Engineer: The target is a peptidyl-prolyl cis-trans isomerase from Alphaproteobacteria: MTTDSAAFLERVRAQPGVEAFASGLLVERLSLGADQTLPRPEASASVLVHYEGKLADGSIFDSSFARNSPAEFPLNAVVKGFSEAIQQMRPGDEIVATFPHELGYGAAGRPPVIPQSAPLQFRILLLSFFDKASGKRVGAA

The starting minibinder, 78 residues long, is: SFEERLIRFLRSLGFSEEEIREFLEAMGYDPESREYMRSFLDFVESGRFPMPMSDDYYEAIREYLREFLEELKRRRRQ

In silico complex, binder last:
């Protein structure tokens, strides 16, 4: 973790309303879904989300909002911080998730887009999730 | 067609021809899972490497879909 990365993470952690997890994940809840009785997805689910990813300098490296098209991800196929963050959500929730490189692309990064040891920040709107064991989709499409 | 898209995708992931046939058959009996798979294929075929995907996402997707096939088969036996 670089000195600039540590300072960025500390600034986010210090903001009001940010919840810190033991993993190093930081979550700010922007809004809650209309039906808070819906379950959260488990690690084995596939999720339909809108997302926007930023580096610590504020540059956007990917956005489903910019494409006007949500994305479907099996949670076992995404970086650890993204998966853990979504497991804290119910359909309709919108959050900002921030996490150190250990929960992202690690010390190596993913050149040329993600630098070495980069913390990542994602704005995430969970639309729905699919539970393959039950064959049911939870949440509004 | 959906079937041609699914066959092509599963082959690219290294599924056997028997596994592919089992997938197609099982989804003929499970419309919600079929609709999920259509949505998933629509995203995959966008041709973009999506961030937040992990570096090992290809193997992870294969494992997810292998487990999914087993769940489809379990539900058909009930």
């Amino acid at each position: 973790m670089t000195t600039d990365s540590a300072a960025f993470l500390e600034r986010v952690r210090a903001q009001p309303g940010v919840e810190a997890f033991a993993s190093g994940l930081l979550v700010e809840r922007l809004s809650l879904g209309a039906d808070q009785t819906l379950p959260r997805p488990e690690a084995s689910a596939s999720v339909l989300v809108h997302y926007e990813g930023k580096l610590a300098d504020g540059s956007i490296f990917d956005s489903s909002f910019a494409r006007n098209s949500p994305a479907e991800f099996p949670l076992n196929a995404v970086v650890k911080g993204f998966s853990e963050a979504i497991q804290q959500m119910r359909p309709g929730d919108e959050i900002v998730a921030t996490f150190p490189h250990e929960l992202g692309y690690g010390a190596a990064g993913r050149p040329p887009v993600i630098p070495q040891s980069a913390p990542l920040q994602f704005r995430i709107l969970l639309l729905s999730f699919f539970d393959k064991a039950s064959g049911k989709r939870v949440g509004a499409a | 067609s959906f079937e041609e898209r699914l066959i092509r995708f599963l082959r690219s992931l290294g599924f056997s021809e028997e596994e592919i046939r089992e997938f197609l058959e099982a989804m003929g009996y499970d419309p919600e899972s079929r609709e999920y798979m259509r949505s998933f294929l629509d995203f995959v075929e966008s041709g973009r490497f999506p961030m937040p995907m992990s570096d090992d996402y290809y193997e992870a997707i294969r494992e997810y879909l292998r487990e999914f096939l087993e769940e489809l088969k379990r539900r058909r036996r009930q």

What is the site like?

Analyst: A binder loop enters a pocket lined by target Tyr51, Phe73, Val78, Phe82 and Phe122. Binder helices 3 and 4 cover the neighboring surface, around target Glu72, Pro74, Phe130 and Lys132. All structures and binding effects here are computed, not measured.

Engineer: Binder Glu71 rests against target Lys132 and Ala133. Is E71W worth pursuing for binding?

Analyst: No, predicted binding is far worse, with no reliable pose. A bulky indole may suit this lysine's surroundings less than an acid does. The start remains the running best.

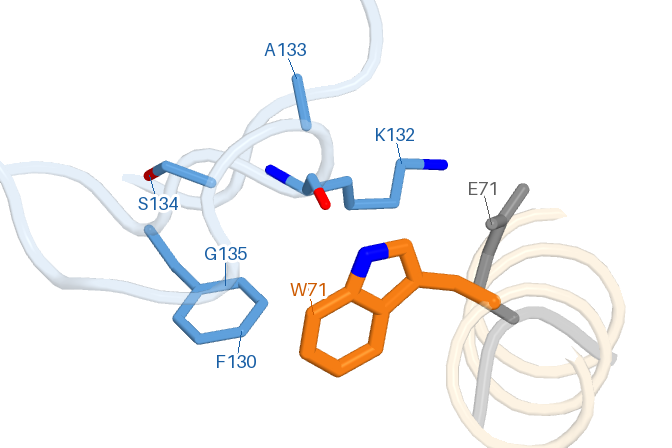
E71W, with the old side chain gray, the new one orange, and target residues including Lys132 and Ala133 blue. Only one of the repeated predictions is pictured each time, with dashes for its possible hydrogen bonds; the text follows the consensus of the predictions, so the two can differ.

Engineer: Binder Tyr36 hydrogen-bonds to target Ser46 and touches Glu72 and Phe130. Binder Met53 touches target Phe73 and Ala77, its backbone bonding to Tyr105. Does Y36Q/M53L make a better binder?

Analyst: No, a far worse one in the predictions, so we drop it. No dependable pose emerges. Losing the ring or adding a branched side chain could each be responsible.

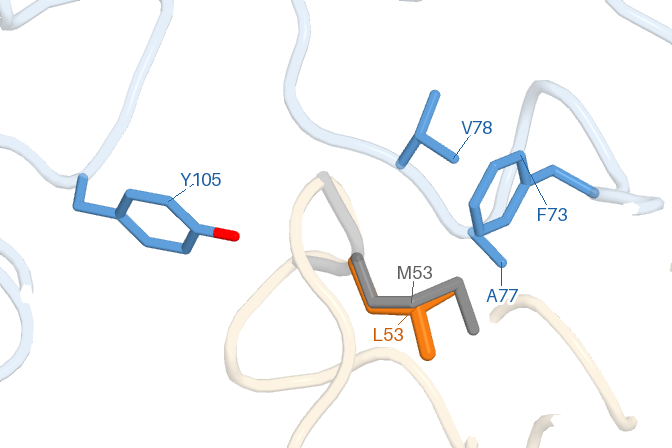
M53L beside target Phe73, Ala77 and Tyr105.

Engineer: This round pairs Tyr36 with binder Met51, which lies against target Phe61, Tyr105 and Ile114, its backbone bonding to Tyr51 and Asp62. Y36F/M51I: keep or toss?

Analyst: Either, as modelled binding hardly changes; we stay with the start. Phe36 retains the packing without the hydrogen bond, suggesting the hydroxyl is dispensable. Ile51 adds target Val113, while binder Phe49 and Asp55 lose Arg110.

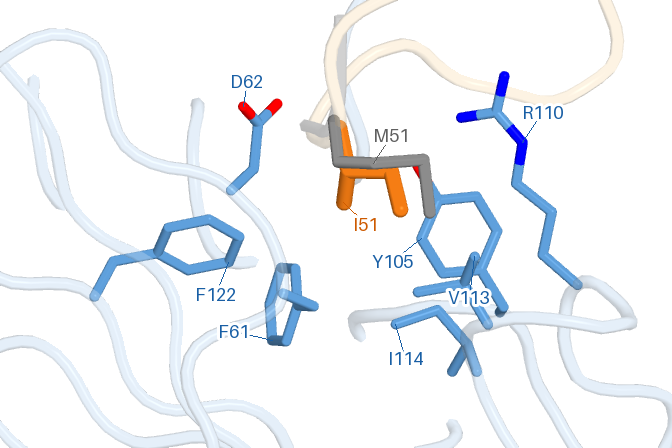
M51I among target Phe61, Tyr105, Val113 and Ile114.

Engineer: Binder Glu32 only grazes target Phe130, Gly135 and Lys136. Does E32W lose affinity?

Analyst: Yes, predicted affinity drops sharply, so it goes. The pose becomes uncertain. Such faint contacts don't explain that, though the acid may complement nearby positive charge.

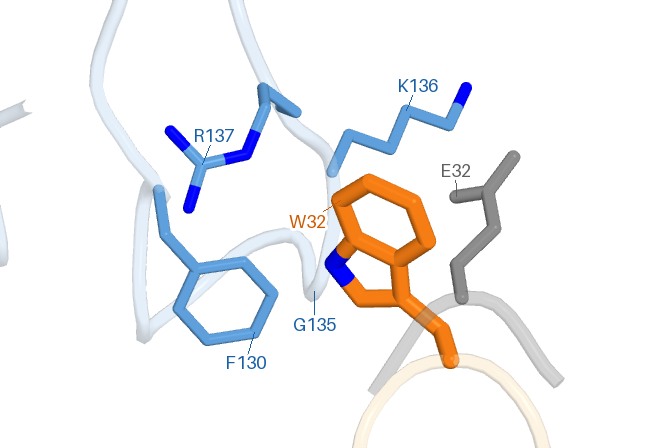
E32W near target Phe130, Lys136 and Arg137.

Engineer: Binder Phe40 covers target Glu72 and Pro74, and binder Arg48 sits against target Arg67. Will the target be bound less tightly after F40L/R48H?

Analyst: No, more tightly by prediction, making this the running best. His48 hydrogen-bonds to target Asp62 and Arg67, Leu40 keeps Glu72, and binder Ile61 picks up Pro74. Relieving the repulsion between arginines plausibly helps, but neither swap is isolated.

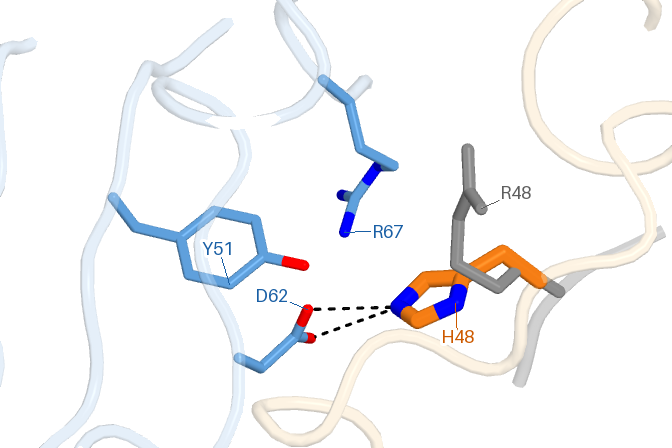
R48H with target Tyr51, Asp62 and Arg67.

Engineer: Binder Tyr36 still contacts target Ser46, Glu72 and Phe130, and binder Ser39 hydrogen-bonds to Glu72. If we make Y36H/S39R, do we lose affinity?

Analyst: No, we're predicted to gain it, and both carry forward. His36 stays against target Phe130 and hydrogen-bonds to Glu72 and Arg137. Arg39 reaches target Leu48 and Glu72, though near the like-charged Arg137. A polar ring and a base may together suit that glutamate.

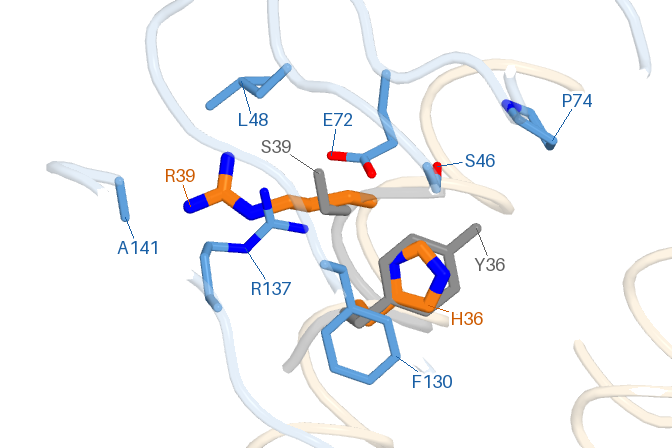
Y36H/S39R around target Leu48, Glu72, Phe130 and Arg137.

Engineer: Binder Phe43 leans on target Phe73. Is F43N worth pursuing?

Analyst: Yes, computed binding improves, and it joins the running best. Asn43 hydrogen-bonds to the backbone of target Glu72. That strand apparently offers more to a small amide than to a phenyl ring.

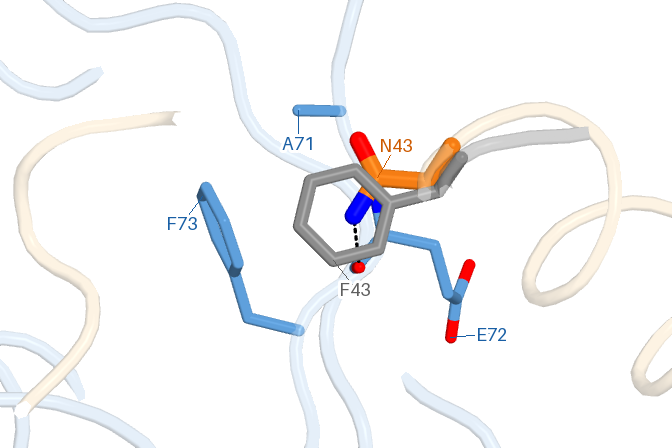
F43N beside target Ala71, Glu72 and Phe73.

Engineer: Binder Met51 touches target Phe61, Asp62, Tyr105, Val113 and Ile114. Binder Ser54 hydrogen-bonds to target Ala77 and touches Val78 and Val79. Does M51Q/S54K make a better binder?

Analyst: No, it's about the same in the predictions, so the running best stands. Gln51 sheds target Val113 and Ile114 but bonds through its backbone to Asp62 and Tyr105. Lys54 keeps the backbone pairing with Ala77 and bonds to Asn76. Those backbone links may preserve the fit.

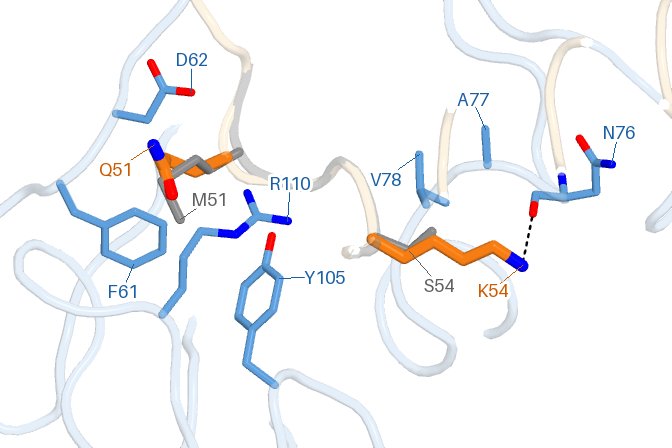
M51Q/S54K near target Asp62, Asn76, Ala77 and Tyr105.

Engineer: Now Met51 changes alongside binder Pro50, which meets target Tyr51 and Phe73. P50A/M51Q: keep or toss?

Analyst: Either; expected binding is essentially unaffected, and we don't adopt it. Ala50 makes only glancing contact, while Gln51 touches target Phe73 and repeats its backbone bonds. Neither original side chain seems essential.

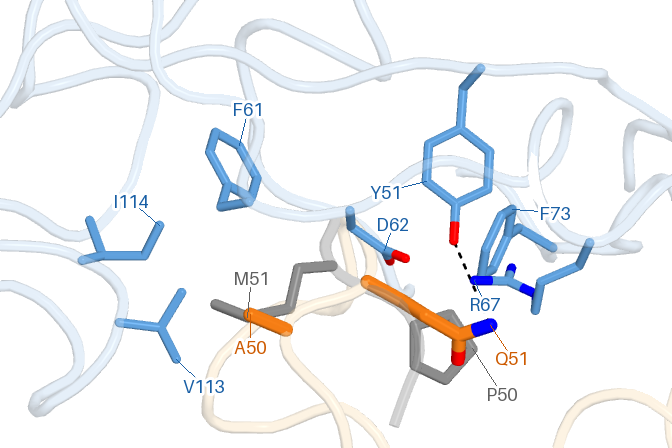
P50A/M51Q near target Tyr51, Phe61, Asp62 and Phe73.

Engineer: Binder Glu67 forms a salt bridge with target Lys132. Does E67D lose affinity?

Analyst: No, modelled affinity is roughly preserved, and Glu67 stays. The shorter Asp67 touches the lysine without bridging, so that bridge probably contributes little.

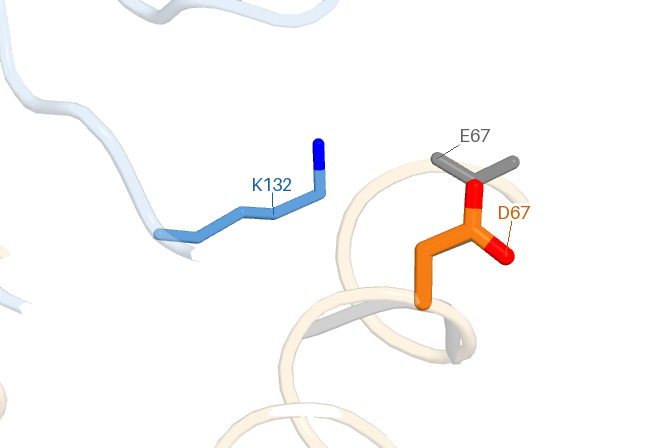
E67D beside target Lys132.

Engineer: Binder Met51 still lies along target Phe61, Tyr105 and Ile114. Binder Pro52 fills the aromatic pocket and pairs backbones with target Val79. Will the target be bound less tightly after M51G/P52V?

Analyst: No, more tightly in the model, giving a new running best. Val52 retains the pocket contacts and Val79 pairing, and both new residues bond through their backbones to target Tyr105. Binder Phe49 takes over Phe73 from Pro50 and Met53. Glycine's flexibility and valine's backbone NH, which proline lacks, may help the loop settle, though their shares are unknown.

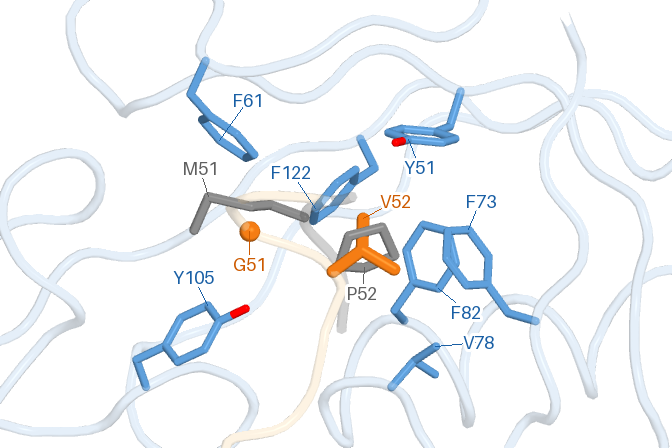
M51G/P52V among target Tyr51, Phe73, Phe82, Tyr105 and Phe122.

Engineer: Binder Glu63 skims target Asn76. Binder Arg75 hydrogen-bonds to the backbone of target Lys132 and Ala133. If we make E63M/R75F, do we lose affinity?

Analyst: No, predicted affinity holds about level, and the running best is unchanged. Met63 remains peripheral, Phe75 lies along target Ala133, Ser134 and Gly135, and binder Leu40 loses Glu72. New packing may offset the lost hydrogen bonds.

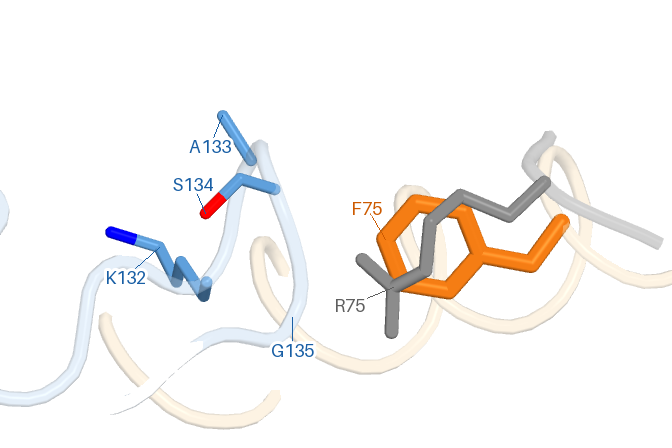
R75F along target Lys132, Ala133, Ser134 and Gly135.

Engineer: Binder Phe68 contacts target Phe130 and Lys132. Is F68L worth pursuing?

Analyst: Not for binding, which is predicted to be similar, so Phe68 stays. Leu68 keeps only Lys132, and binder Leu40 again loses target Glu72. The ring's contact with Phe130 looks expendable.

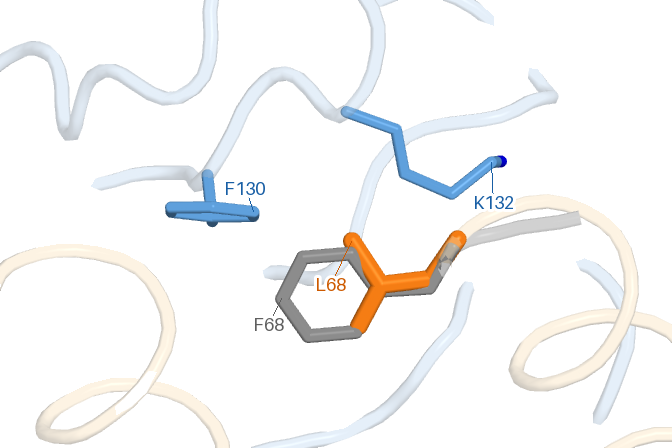
F68L with target Phe130 and Lys132.

Engineer: Binder Glu32 now rests on target Lys136 and hydrogen-bonds to the backbone of Arg137. Does E32R make a better binder?

Analyst: No, a much worse one by prediction, so we reject it. Arg32 loses those contacts and puts positive charge near Lys136. Together with the tryptophan result, this suggests the acid itself matters.

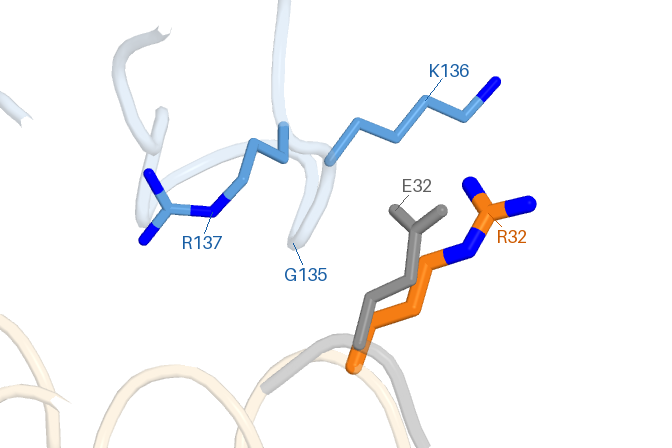
E32R near target Gly135, Lys136 and Arg137.

Engineer: Binder Tyr57 and Ala60 both touch target Ala77, and Ala60 also contacts Asn76, with a backbone hydrogen bond. Y57V/A60M: keep or toss?

Analyst: Toss; computed binding worsens. Val57 scarcely reaches target Ala77, Met60 keeps alanine's contacts, and binder Glu32 loses its hold. Lost packing or added bulk may shift the binder.

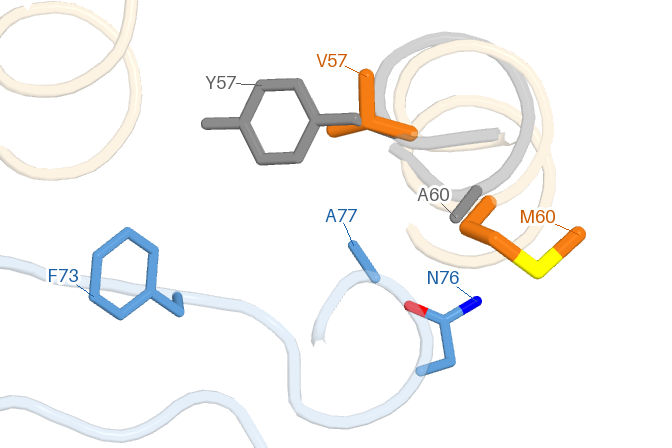
Y57V/A60M around target Phe73, Asn76 and Ala77.

Engineer: Binder Leu40 sits on target Glu72 and Pro74, while binder Ser54 bonds to Ala77 and touches Val78. Does L40A/S54R lose affinity?

Analyst: Yes, modelled affinity falls, so we leave it. Ala40 has no lasting contact, and binder Tyr57 loses target Ala77. Arg54 bonds much as Lys54 does, which makes the shrunken residue 40 the likelier cause, without proving it.

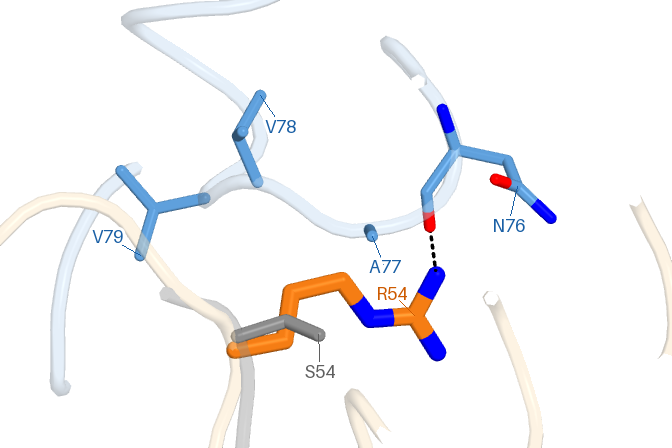
S54R beside target Asn76, Ala77, Val78 and Val79.

Engineer: Binder His36 touches target Glu72 and Phe130 and bonds to Arg137. Binder Tyr64 spans target Ser46, Pro74 and Lys132. Will the target be bound less tightly after H36N/Y64D?

Analyst: Yes, far less tightly in the predictions, so it is discarded. Neither new residue holds a steady contact, and binder Glu32 and Leu40 lose contacts too. Removing both rings probably strips the helices of support.

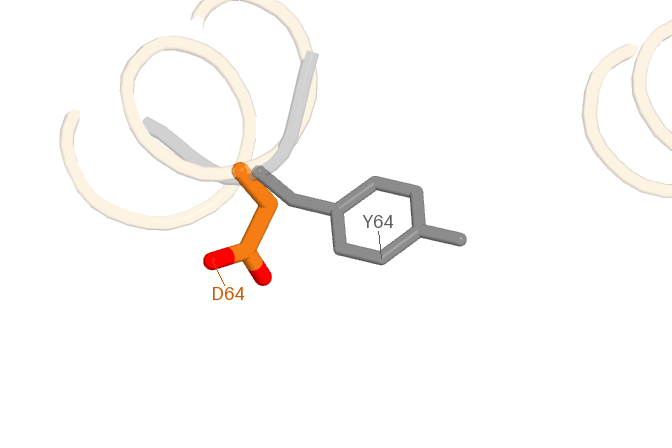
Y64D, with the old binder laid onto the new pose and no target residue drawn.

Engineer: Which design comes out best overall?

Analyst: The one carrying Y36H/S39R/F40L/F43N/R48H/M51G/P52V, with far better predicted binding than the start and a confidently modelled interface: SFEERLIRFLRSLGFSEEEIREFLEAMGYDPESREHMRRLLDNVESGHFPGVMSDDYYEAIREYLREFLEELKRRRRQ

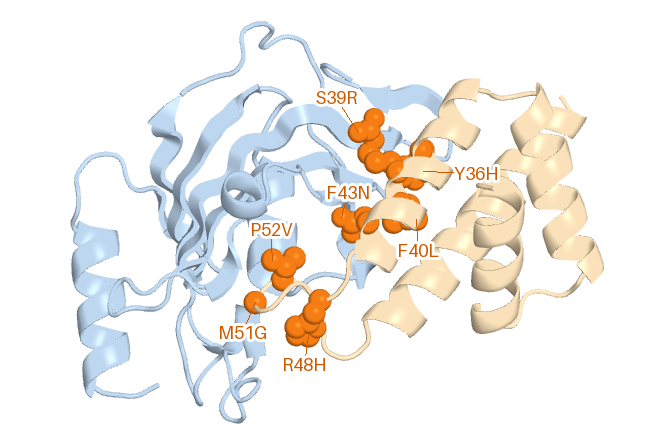
The final complex, with the target pale blue, the binder pale orange, and side chains differing from the start as orange spheres.

Engineer: What does this target want from a binder?

Analyst: The predictions favor a compact hydrophobic residue at binder position 52 in the aromatic pocket, with loop backbone bonds to target Ala77, Val79 and Tyr105. Position 51 needs no side chain when valine follows.

On helix 3, they favor glutamate at 32 near target Lys136, a ring at 36 against Phe130, and asparagine at 43 for the Glu72 backbone. Arg39, Leu40 and His48 arrive in paired swaps, so their individual value is less certain, and His48 keeps no steady contact in the final model. On helix 4, they favor retaining Glu71 near target Lys132 and probably Tyr57 and Tyr64, while positions 67, 68 and 75 tolerate the changes tried.

They disfavor tryptophan at 32 or 71 and arginine at 32. Judging only from paired swaps, also avoid losing the ring at 36, shrinking 40 to alanine, or replacing those tyrosines with small residues.